The target is an ArsR-family DNA-binding transcriptional regulator from Micrococcales, or possibly one domain of it.

Target sequence: MLIIASRVDVMNRLGRAMSDPTRSRILLTLLEAPAHPAELAEALGLTRSNVSNHLACLRDCGIAVAIPEGRQTRYEIADPHLSRALTALVDTTLAVNEDAPCLDPACSVPGCCETGAGA

Starting nanobody, numbered sequentially along the chain: EVQLQASGGGLVQPGGSLRLSCAASGIRIYVFVVSWYRQAPGKQREVVATIDSAGSTNYQDSVEGRFTISRDMAKNTVYLQMNSLKPEDTAVYFCNAESRYRPGREYWGQGTQVTVSS

In silico complex, binder last:
Amino acid sequence: MLIIASRVDVMNRLGRAMSDPTRSRILLTLLEAPAHPAELAEALGLTRSNVSNHLACLRDCGIAVAIPEGRQTRYEIADPHLSRALTALVDTTLAVNEDAPCLDPACSVPGCCETGAGA
Amino acid sequence: EVQLQASGGGLVQPGGSLRLSCAASGIRIYVFVVSWYRQAPGKQREVVATIDSAGSTNYQDSVEGRFTISRDMAKNTVYLQMNSLKPEDTAVYFCNAESRYRPGREYWGQGTQVTVSS
């Protein structure tokens, strides 16, 4: 059963989707054109299993749609507004300080200012 | 099916203008690095102008100031405005879209002839 996500939920789903480097590569490849999992695996040097897991994540978040094509499944970005937004987002320039990797000891928000190392 | 349709060529006198169009289907062309190439008889194909997804442009020295590459996202089309045309601009012009995220993937349009002759 599908429902329309709230605006906050849209933002959170997009953040989760983009937080993984491999899933981000898949998402940007889909931004260029729809694709089958085999095409993505070949283009990105990934296993079919790995690609399928990331595509399931994108689909379950509502970011990509799966369209059956015979024995294959074609994936594409779910909404034209999302395609335009991602295009603008990836063209954004961030001036980053590698000595300040978005960590702030005074930041009390859990998970916000961490390096993400799973030690 | 991906297709790039290049059009807008023709015969024009020196000093004239033409506008080439590269209309795309099957891809979002504005996400690609898009270039116009040209090939004169007996010459190698050479890049003339390039536009990336951010809209940043680059031009061959011989056409800078005379040619302008641009795009229309809604029409999924890239243009080459060619002003102050010279006989040495005579060539077949091709558009090319190079993928940023699928290594080695690129698409070519069929050529459109531009002839500058008095």

All structures and binding outcomes here are computed predictions, with no experiment behind them.

## R28S/R100S

In the binder's CDR1, Arg28 hydrogen-bonds to the backbone of target Leu31 and Glu32, and both packs against and bonds to target Ser83. In CDR3, Arg100 makes a salt bridge with target Asp91 and a backbone hydrogen bond to Glu32. With serine at both positions, the variant is predicted to bind far worse, and no reliable complex emerges. Serine probably lacks the reach and charge needed, though either loss could be responsible.

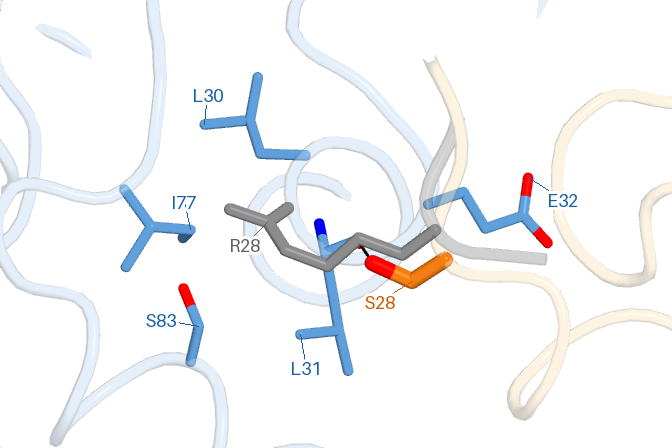
R28S near target Leu31, Glu32 and Ser83, with the old side chain in gray, the new one in orange and target residues in blue. Only one of the repeated predictions is pictured each time, with dashes for its possible hydrogen bonds; the text counts only contacts that most of the models share.

## Y101F/R105D

Tyr101 in CDR3 rests on target Leu28 and Glu32 and bonds to Glu32 through its backbone, while binder Arg105 has no lasting contact. This variant is a better predicted binder and becomes the parent sequence. Phe101 keeps the tyrosine's contacts and adds target Val90, and Asp105 forms no steady interaction. A ring without a hydroxyl plausibly suits this nonpolar patch, although the two substitutions are not separated.

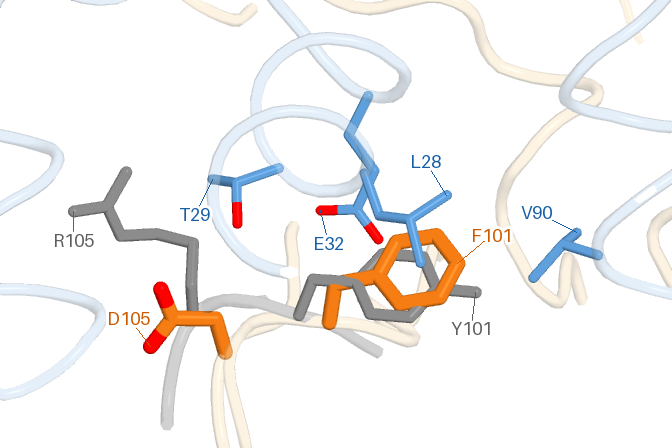
Y101F/R105D with target Leu28, Thr29, Glu32 and Val90.

## R100Q/F101Y

These substitutions replace the binder arginine paired with target Asp91 and the phenylalanine lying on target Leu28, Glu32 and Val90. The result is expected to be a weaker binder than the parent sequence. Both backbone bonds to Glu32 survive, but neutral Gln100 cannot form the salt bridge and Tyr101 gives up Val90. Both losses may contribute.

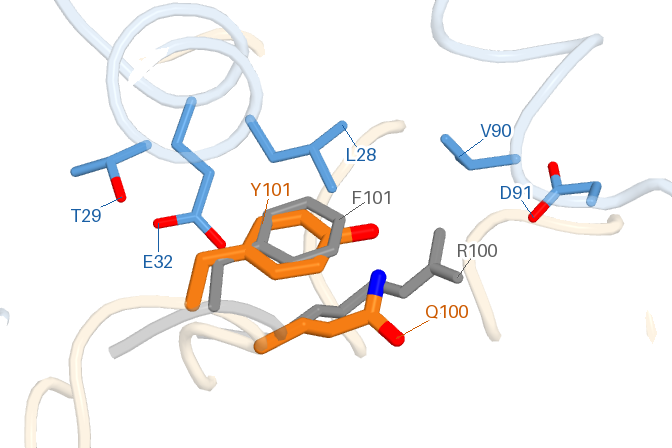
R100Q/F101Y with target Leu28, Glu32, Val90 and Asp91.

## G26T/R100N

Gly26 in CDR1 only grazes the target loop at Ala33 and Pro34, whereas binder Arg100 engages target Glu32 and Asp91. The pair is computed to be strongly unfavorable, leaving the binder's placement uncertain. Losing the salt bridge is a likely factor, but Thr26 may share the blame.

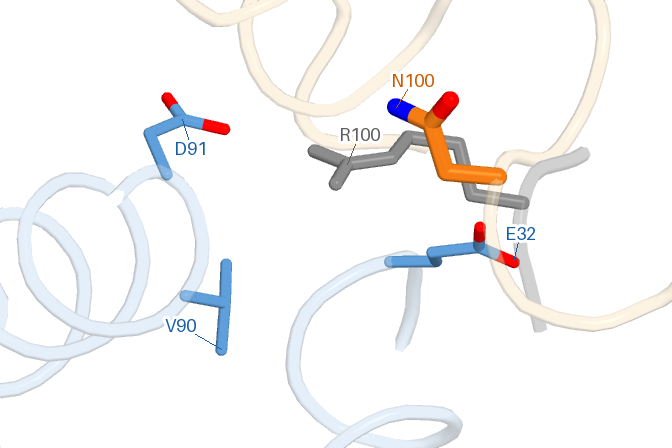
R100N beside target Glu32, Val90 and Asp91.

## S99G

Ser99 in CDR3 hydrogen-bonds to target Glu32. Replacing it with glycine is predicted to boost binding, and the substitution is carried forward. Gly99 scarcely meets Glu32, and binder Ala54 loses its packing on target Asp91. In exchange, binder Tyr30 packs on target Arg84, binder Phe101 reaches target Thr29, and binder Arg102 bonds to the Thr29 backbone. Glycine's small size and flexibility may let the loops settle in a way that outweighs the lost bond.

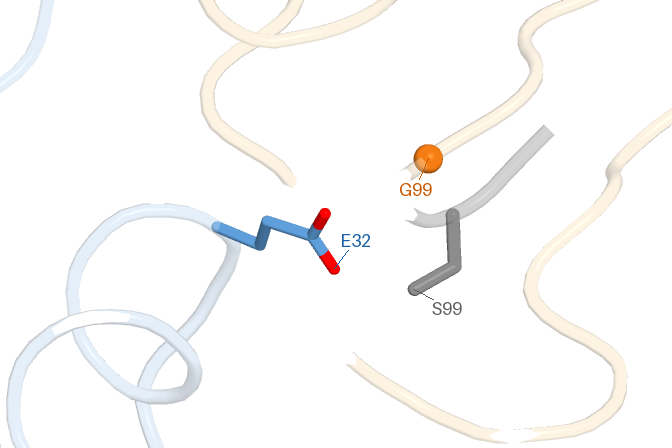
S99G beside target Glu32.

## R28N/D105R

Binder Arg28 holds target Leu31, Glu32 and Ser83, and binder Asp105 now lies near the like charge of Glu32. The variant is a poorer predicted binder. Arg105 gains a salt bridge with Glu32 and Asn28 keeps both backbone bonds, but the Ser83 contacts vanish. Binder Tyr30 also leaves target Arg84, and binder Arg102 loses its bonds to the target backbone. The new charge pair and some added packing apparently cannot cover these losses.

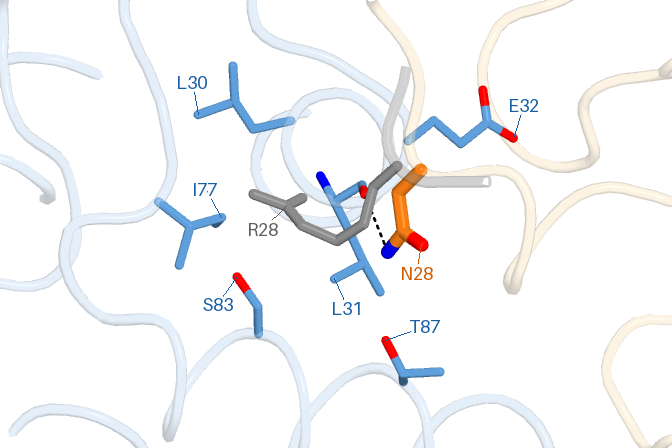
R28N with target Leu31, Glu32, Ser83 and Thr87.

## R100F/F101D

Binder Arg100 pairs with target Asp91, and its neighbor Phe101 covers target Leu28, Thr29, Glu32 and Val90. Changing both is predicted to diminish binding sharply, and no dependable binding mode is found. The chemistry looks mismatched twice over, with a nonpolar ring offered to an acid and an acid offered to a greasy patch beside Glu32.

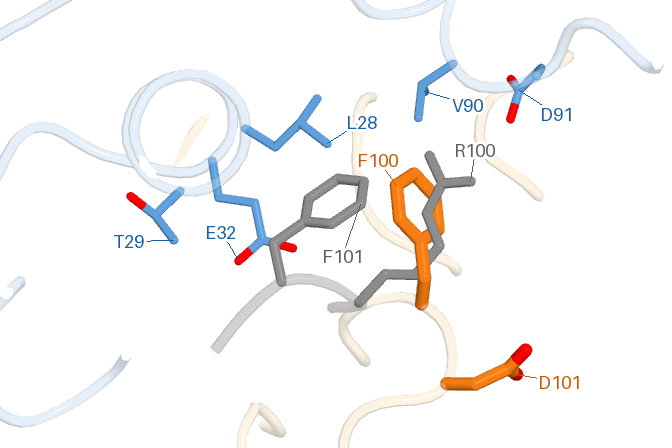
R100F/F101D laid onto the parent's pose, with target Leu28, Glu32, Val90 and Asp91.

## S56N

Ser56 in CDR2 makes no persistent contact with the target. Predicted binding is essentially unchanged with asparagine, so the parent sequence stays. Asn56 also remains clear of the target, which probably explains the indifference.

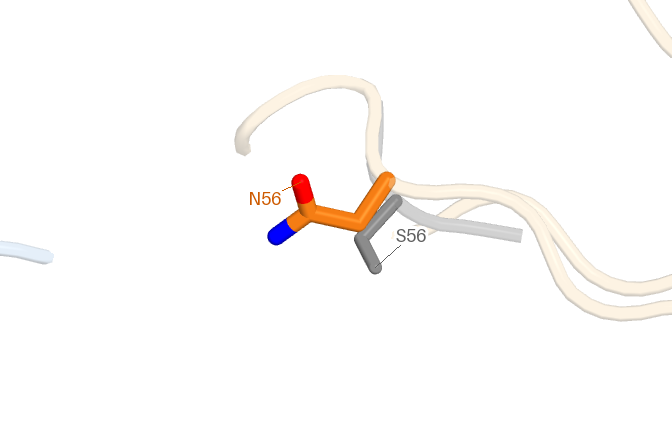
S56N, with no target residue close enough to be drawn.

## Y30D

Tyr30 in CDR1 lies against Arg84 and Thr87 on a target helix. The aspartate variant is expected to be a much weaker binder. Asp30 merely brushes Thr87 and does not pair with Arg84. Binder Arg28 also loses its bond to target Leu31, and binder Phe101 comes off target Thr29. This suggests that the ring's broad surface is worth more here than an opposite charge.

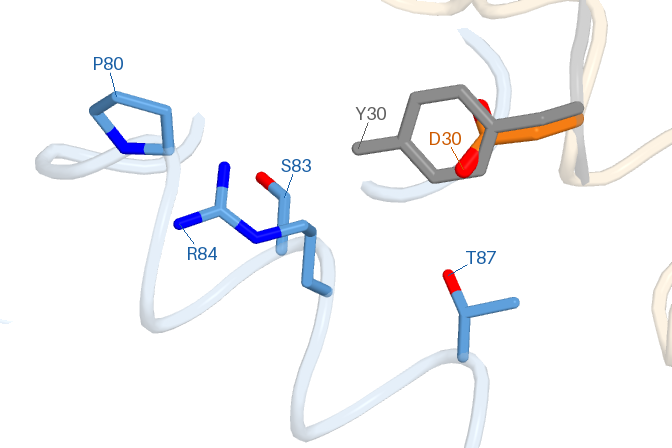
Y30D with target Ser83, Arg84 and Thr87.

## G26Y/F32L

In CDR1, Gly26 skims target Ala33 and Pro34, and Phe32 packs on target Glu32. The variant is predicted to bind worse. Tyr26 packs on both loop residues and bonds to the Pro34 backbone, and Leu32 still meets Glu32. However, binder Val31 and Phe101 stop packing on Glu32, even as binder Arg102 and Tyr107 gain contacts with it. The gains may come at the expense of the central fit.

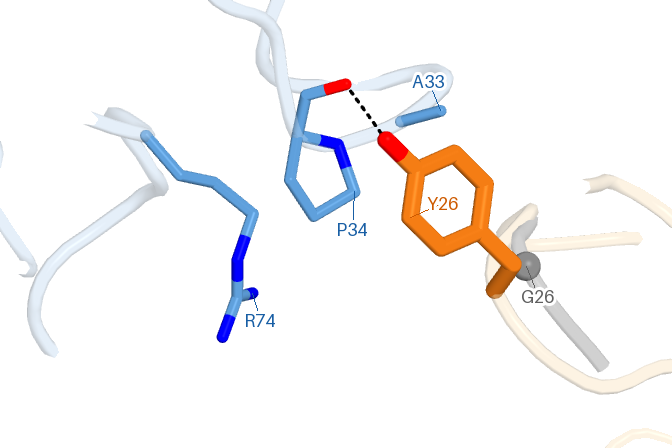
G26Y with target Ala33, Pro34 and Arg74.

## G99K/R102Y

In CDR3, Gly99 sits at the edge of target Glu32, while Arg102 packs on target Thr29 and Ala33 and bonds to their backbones. These substitutions are computed to be highly unfavorable, and the complex cannot be placed with confidence. Lysine may crowd the room that glycine leaves, and tyrosine cannot reproduce arginine's several hydrogen-bond donors.

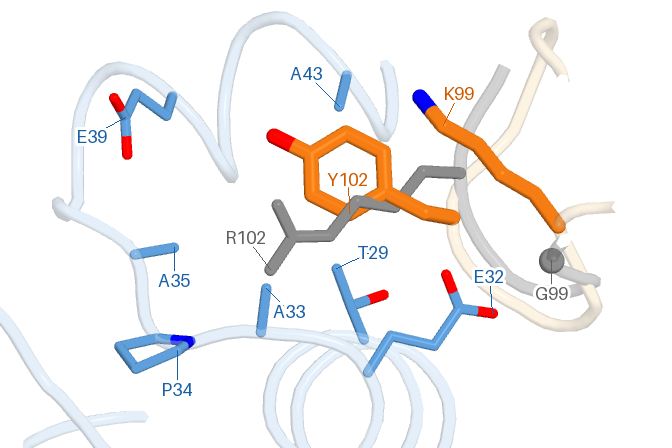
G99K/R102Y with target Thr29, Glu32, Ala33 and Ala43.

## G26I/D105N

Binder Gly26 has only marginal contact with target Ala33 and Pro34, and binder Asp105 sits near the negative charge of target Glu32. This variant is expected to be a stronger binder and takes over as the parent sequence. Asn105 hydrogen-bonds to Glu32, Ile26 just brushes target residues 32 to 34, and binder Pro103 leaves target Ala43. Turning repulsion into a hydrogen bond is the likelier explanation, though neither substitution is tested alone.

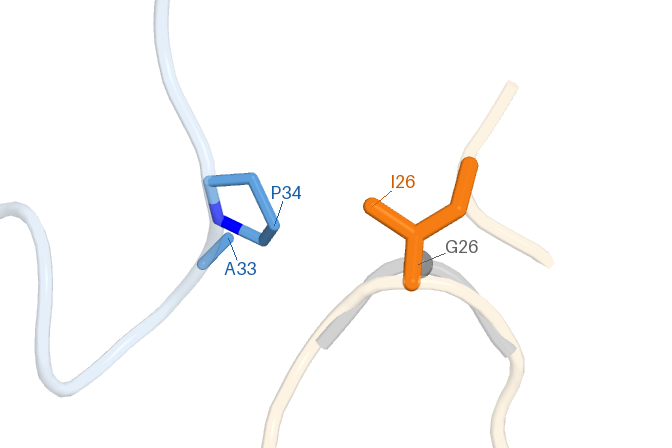
G26I beside target Ala33 and Pro34.

## V31T/R102F

Val31 in CDR1 packs on target Leu31 and Glu32, and binder Arg102 bonds to the backbone of target Thr29 and Ala33. The variant is a far poorer predicted binder. Thr31 retains only Leu31. Phe102 packs on Thr29 and target Ala43 and gains a backbone bond to Glu32, but both of the arginine's bonds are gone. Nonpolar bulk seems a poor replacement for them, although Thr31 may also contribute.

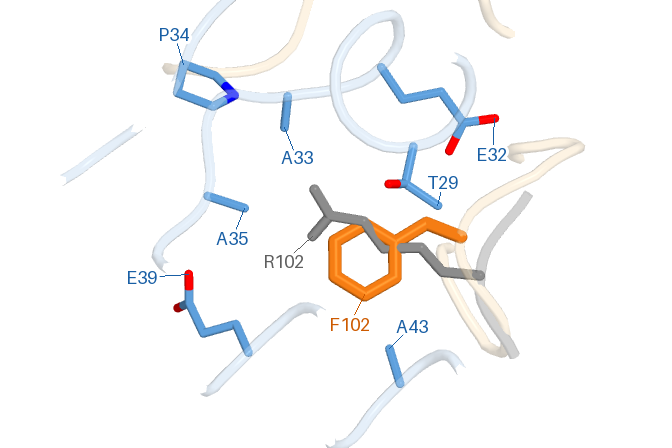
R102F with target Thr29, Glu32, Ala33 and Ala43.

## R28K/A54Y

Binder Arg28 bridges target Leu31, Glu32 and Ser83, while Ala54 in CDR2 hardly reaches target Asp91. Together the substitutions are predicted to diminish binding greatly. Tyr54 packs on Asp91, but Lys28 keeps only the backbone bond to Glu32, and binder Tyr30 loses target Arg84 and Thr87. Positive charge alone appears insufficient at position 28, though the bulky Tyr54 could also be shifting the binder.

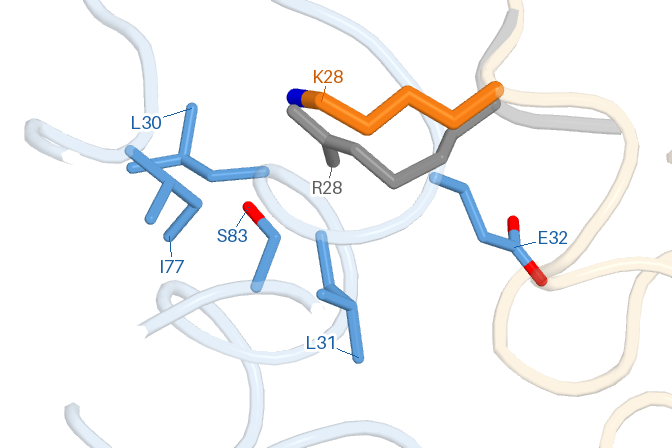
R28K with target Leu31, Glu32, Ile77 and Ser83.

## I27G/F32W

In CDR1, Ile27 lightly touches target Glu32 and Ala33, and Phe32 rests on Glu32. The variant is predicted to bind much worse and yields no trustworthy pose. Such modest contacts do not explain so large a drop. Removing one side chain and enlarging another may distort CDR1 itself.

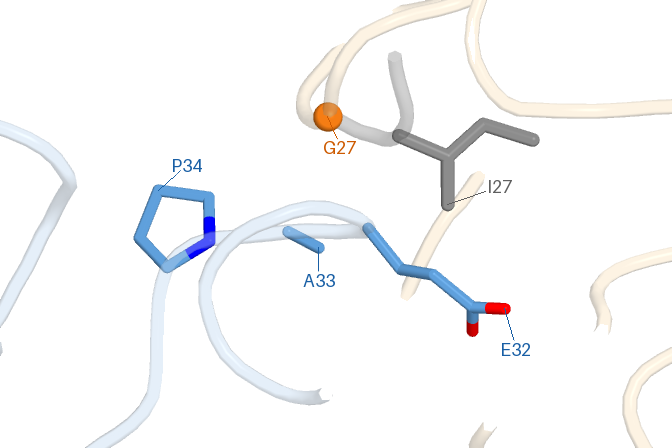
I27G with target Glu32, Ala33 and Pro34.

## R28G/Y30W

Binder Arg28 grips target Leu31, Glu32 and Ser83, and binder Tyr30 covers target Arg84 and Thr87. The combination is computed to be very unfavorable. Gly28 holds no steady contact, while Trp30 packs on and bonds to Thr87 but misses Arg84. One new bond probably cannot replace the arginine's network.

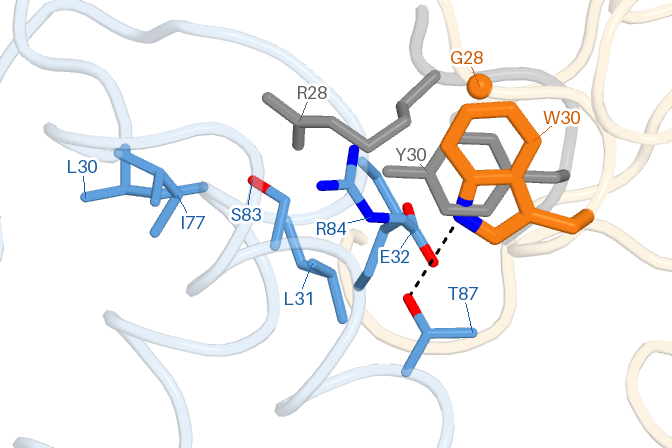
R28G/Y30W with target Leu31, Glu32, Ser83, Arg84 and Thr87.

## Y30L/F32L

Two CDR1 rings become leucine: Tyr30, which lies on target Arg84 and Thr87, and Phe32, which lies on target Glu32. This is expected to give a weaker binder. Leu30 has no lasting contact. Leu32 still meets Glu32, but binder Val31 and Phe101 stop packing there, just as in G26Y/F32L. Despite new contacts from binder Arg100 to target Val90, the rings seem to support the interface better.

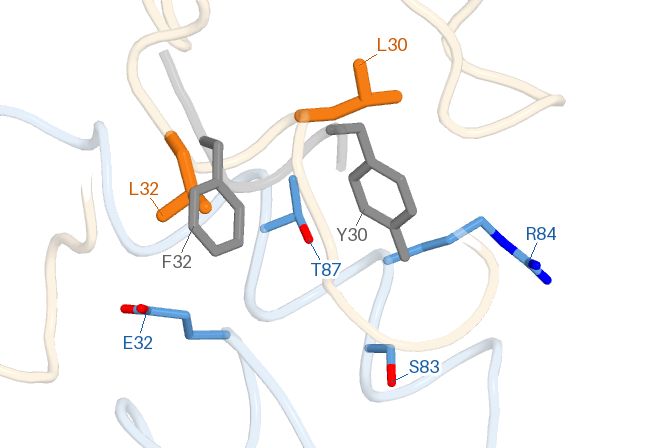
Y30L/F32L with target Glu32, Ser83, Arg84 and Thr87.

## S53H/R102T

Ser53 in CDR2 hydrogen-bonds to target Asp91, and binder Arg102 bonds to the backbone of target Thr29 and Ala33. The variant is a much poorer predicted binder. His53 keeps the Asp91 bond, while Thr102 bonds to target Glu32 in place of the arginine's two partners. Binder Tyr30 also loses target Arg84, and binder Val31 loses Glu32. Threonine's short reach and histidine's bulk are both possible causes.

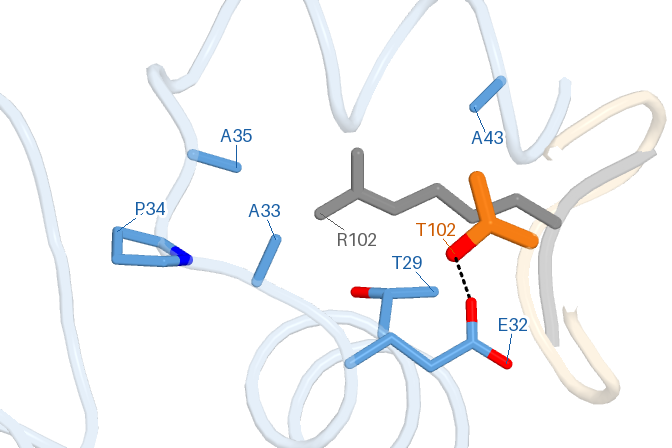
R102T with target Thr29, Glu32, Ala33 and Ala43.

## S53N

This time binder Ser53, the hydrogen-bond partner of target Asp91, changes alone. Asparagine is predicted to bind far worse. Asn53 still bonds to Asp91 and binder Val31 gains target Thr87, so the contacts do not account for the result. Since histidine also keeps the bond in a variant that fares poorly, the site may have room only for a small donor.

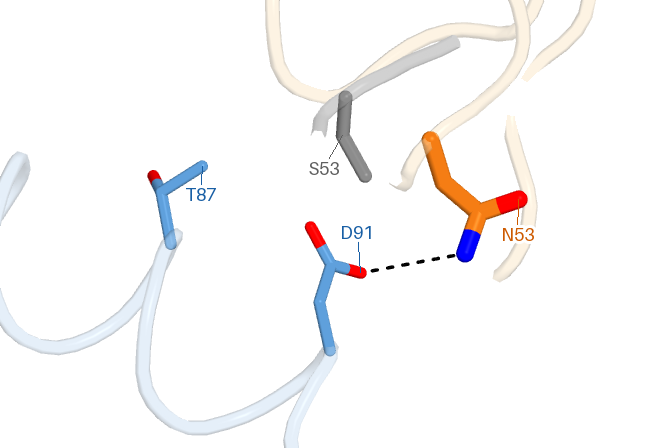
S53N with target Thr87 and Asp91.

## The resulting design

The best design overall comes from the G26I/D105N variant and differs from the start by G26I/S99G/Y101F/R105N. Its modelled interface is confident, and it is expected to be a far stronger binder than the starting nanobody.

Final sequence: EVQLQASGGGLVQPGGSLRLSCAASIIRIYVFVVSWYRQAPGKQREVVATIDSAGSTNYQDSVEGRFTISRDMAKNTVYLQMNSLKPEDTAVYFCNAEGRFRPGNEYWGQGTQVTVSS

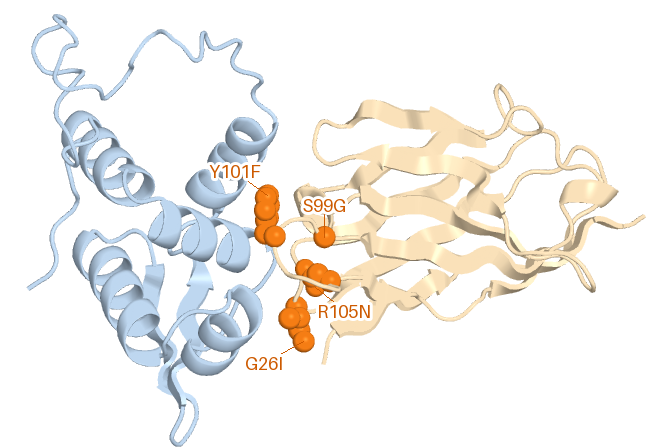
The whole final complex, with the target in pale blue, the binder in pale orange and side chains that differ from the start as orange spheres.

## What the target wants

The predictions favor a binder that surrounds target Glu32, at the end of a helix, while also holding the helical stretch from Ser83 to Asp91. Three binder arginines appear to carry the polar interface: Arg28 to the Leu31 backbone and Ser83, Arg100 to Asp91, and Arg102 to the Thr29 and Ala33 backbone. Every variant replacing one fares worse, although each also carries a second substitution.

For packing, the predictions favor binder Tyr30 on target Arg84 and Thr87, binder Val31 and Phe32 against target Glu32, and binder Phe101 on target Leu28 and Val90. They also prefer glycine at binder position 99, a small serine facing target Asp91 at 53 and, more tentatively, a neutral donor such as asparagine at 105. Binder position 56 tolerates asparagine, and the value of Ile26 is unresolved.

They argue against an acid at binder position 30 or close to target Glu32, larger side chains at binder position 53, and trading the CDR1 rings for leucine. Added contacts are no guarantee of better predicted binding, especially when the existing ones are disturbed.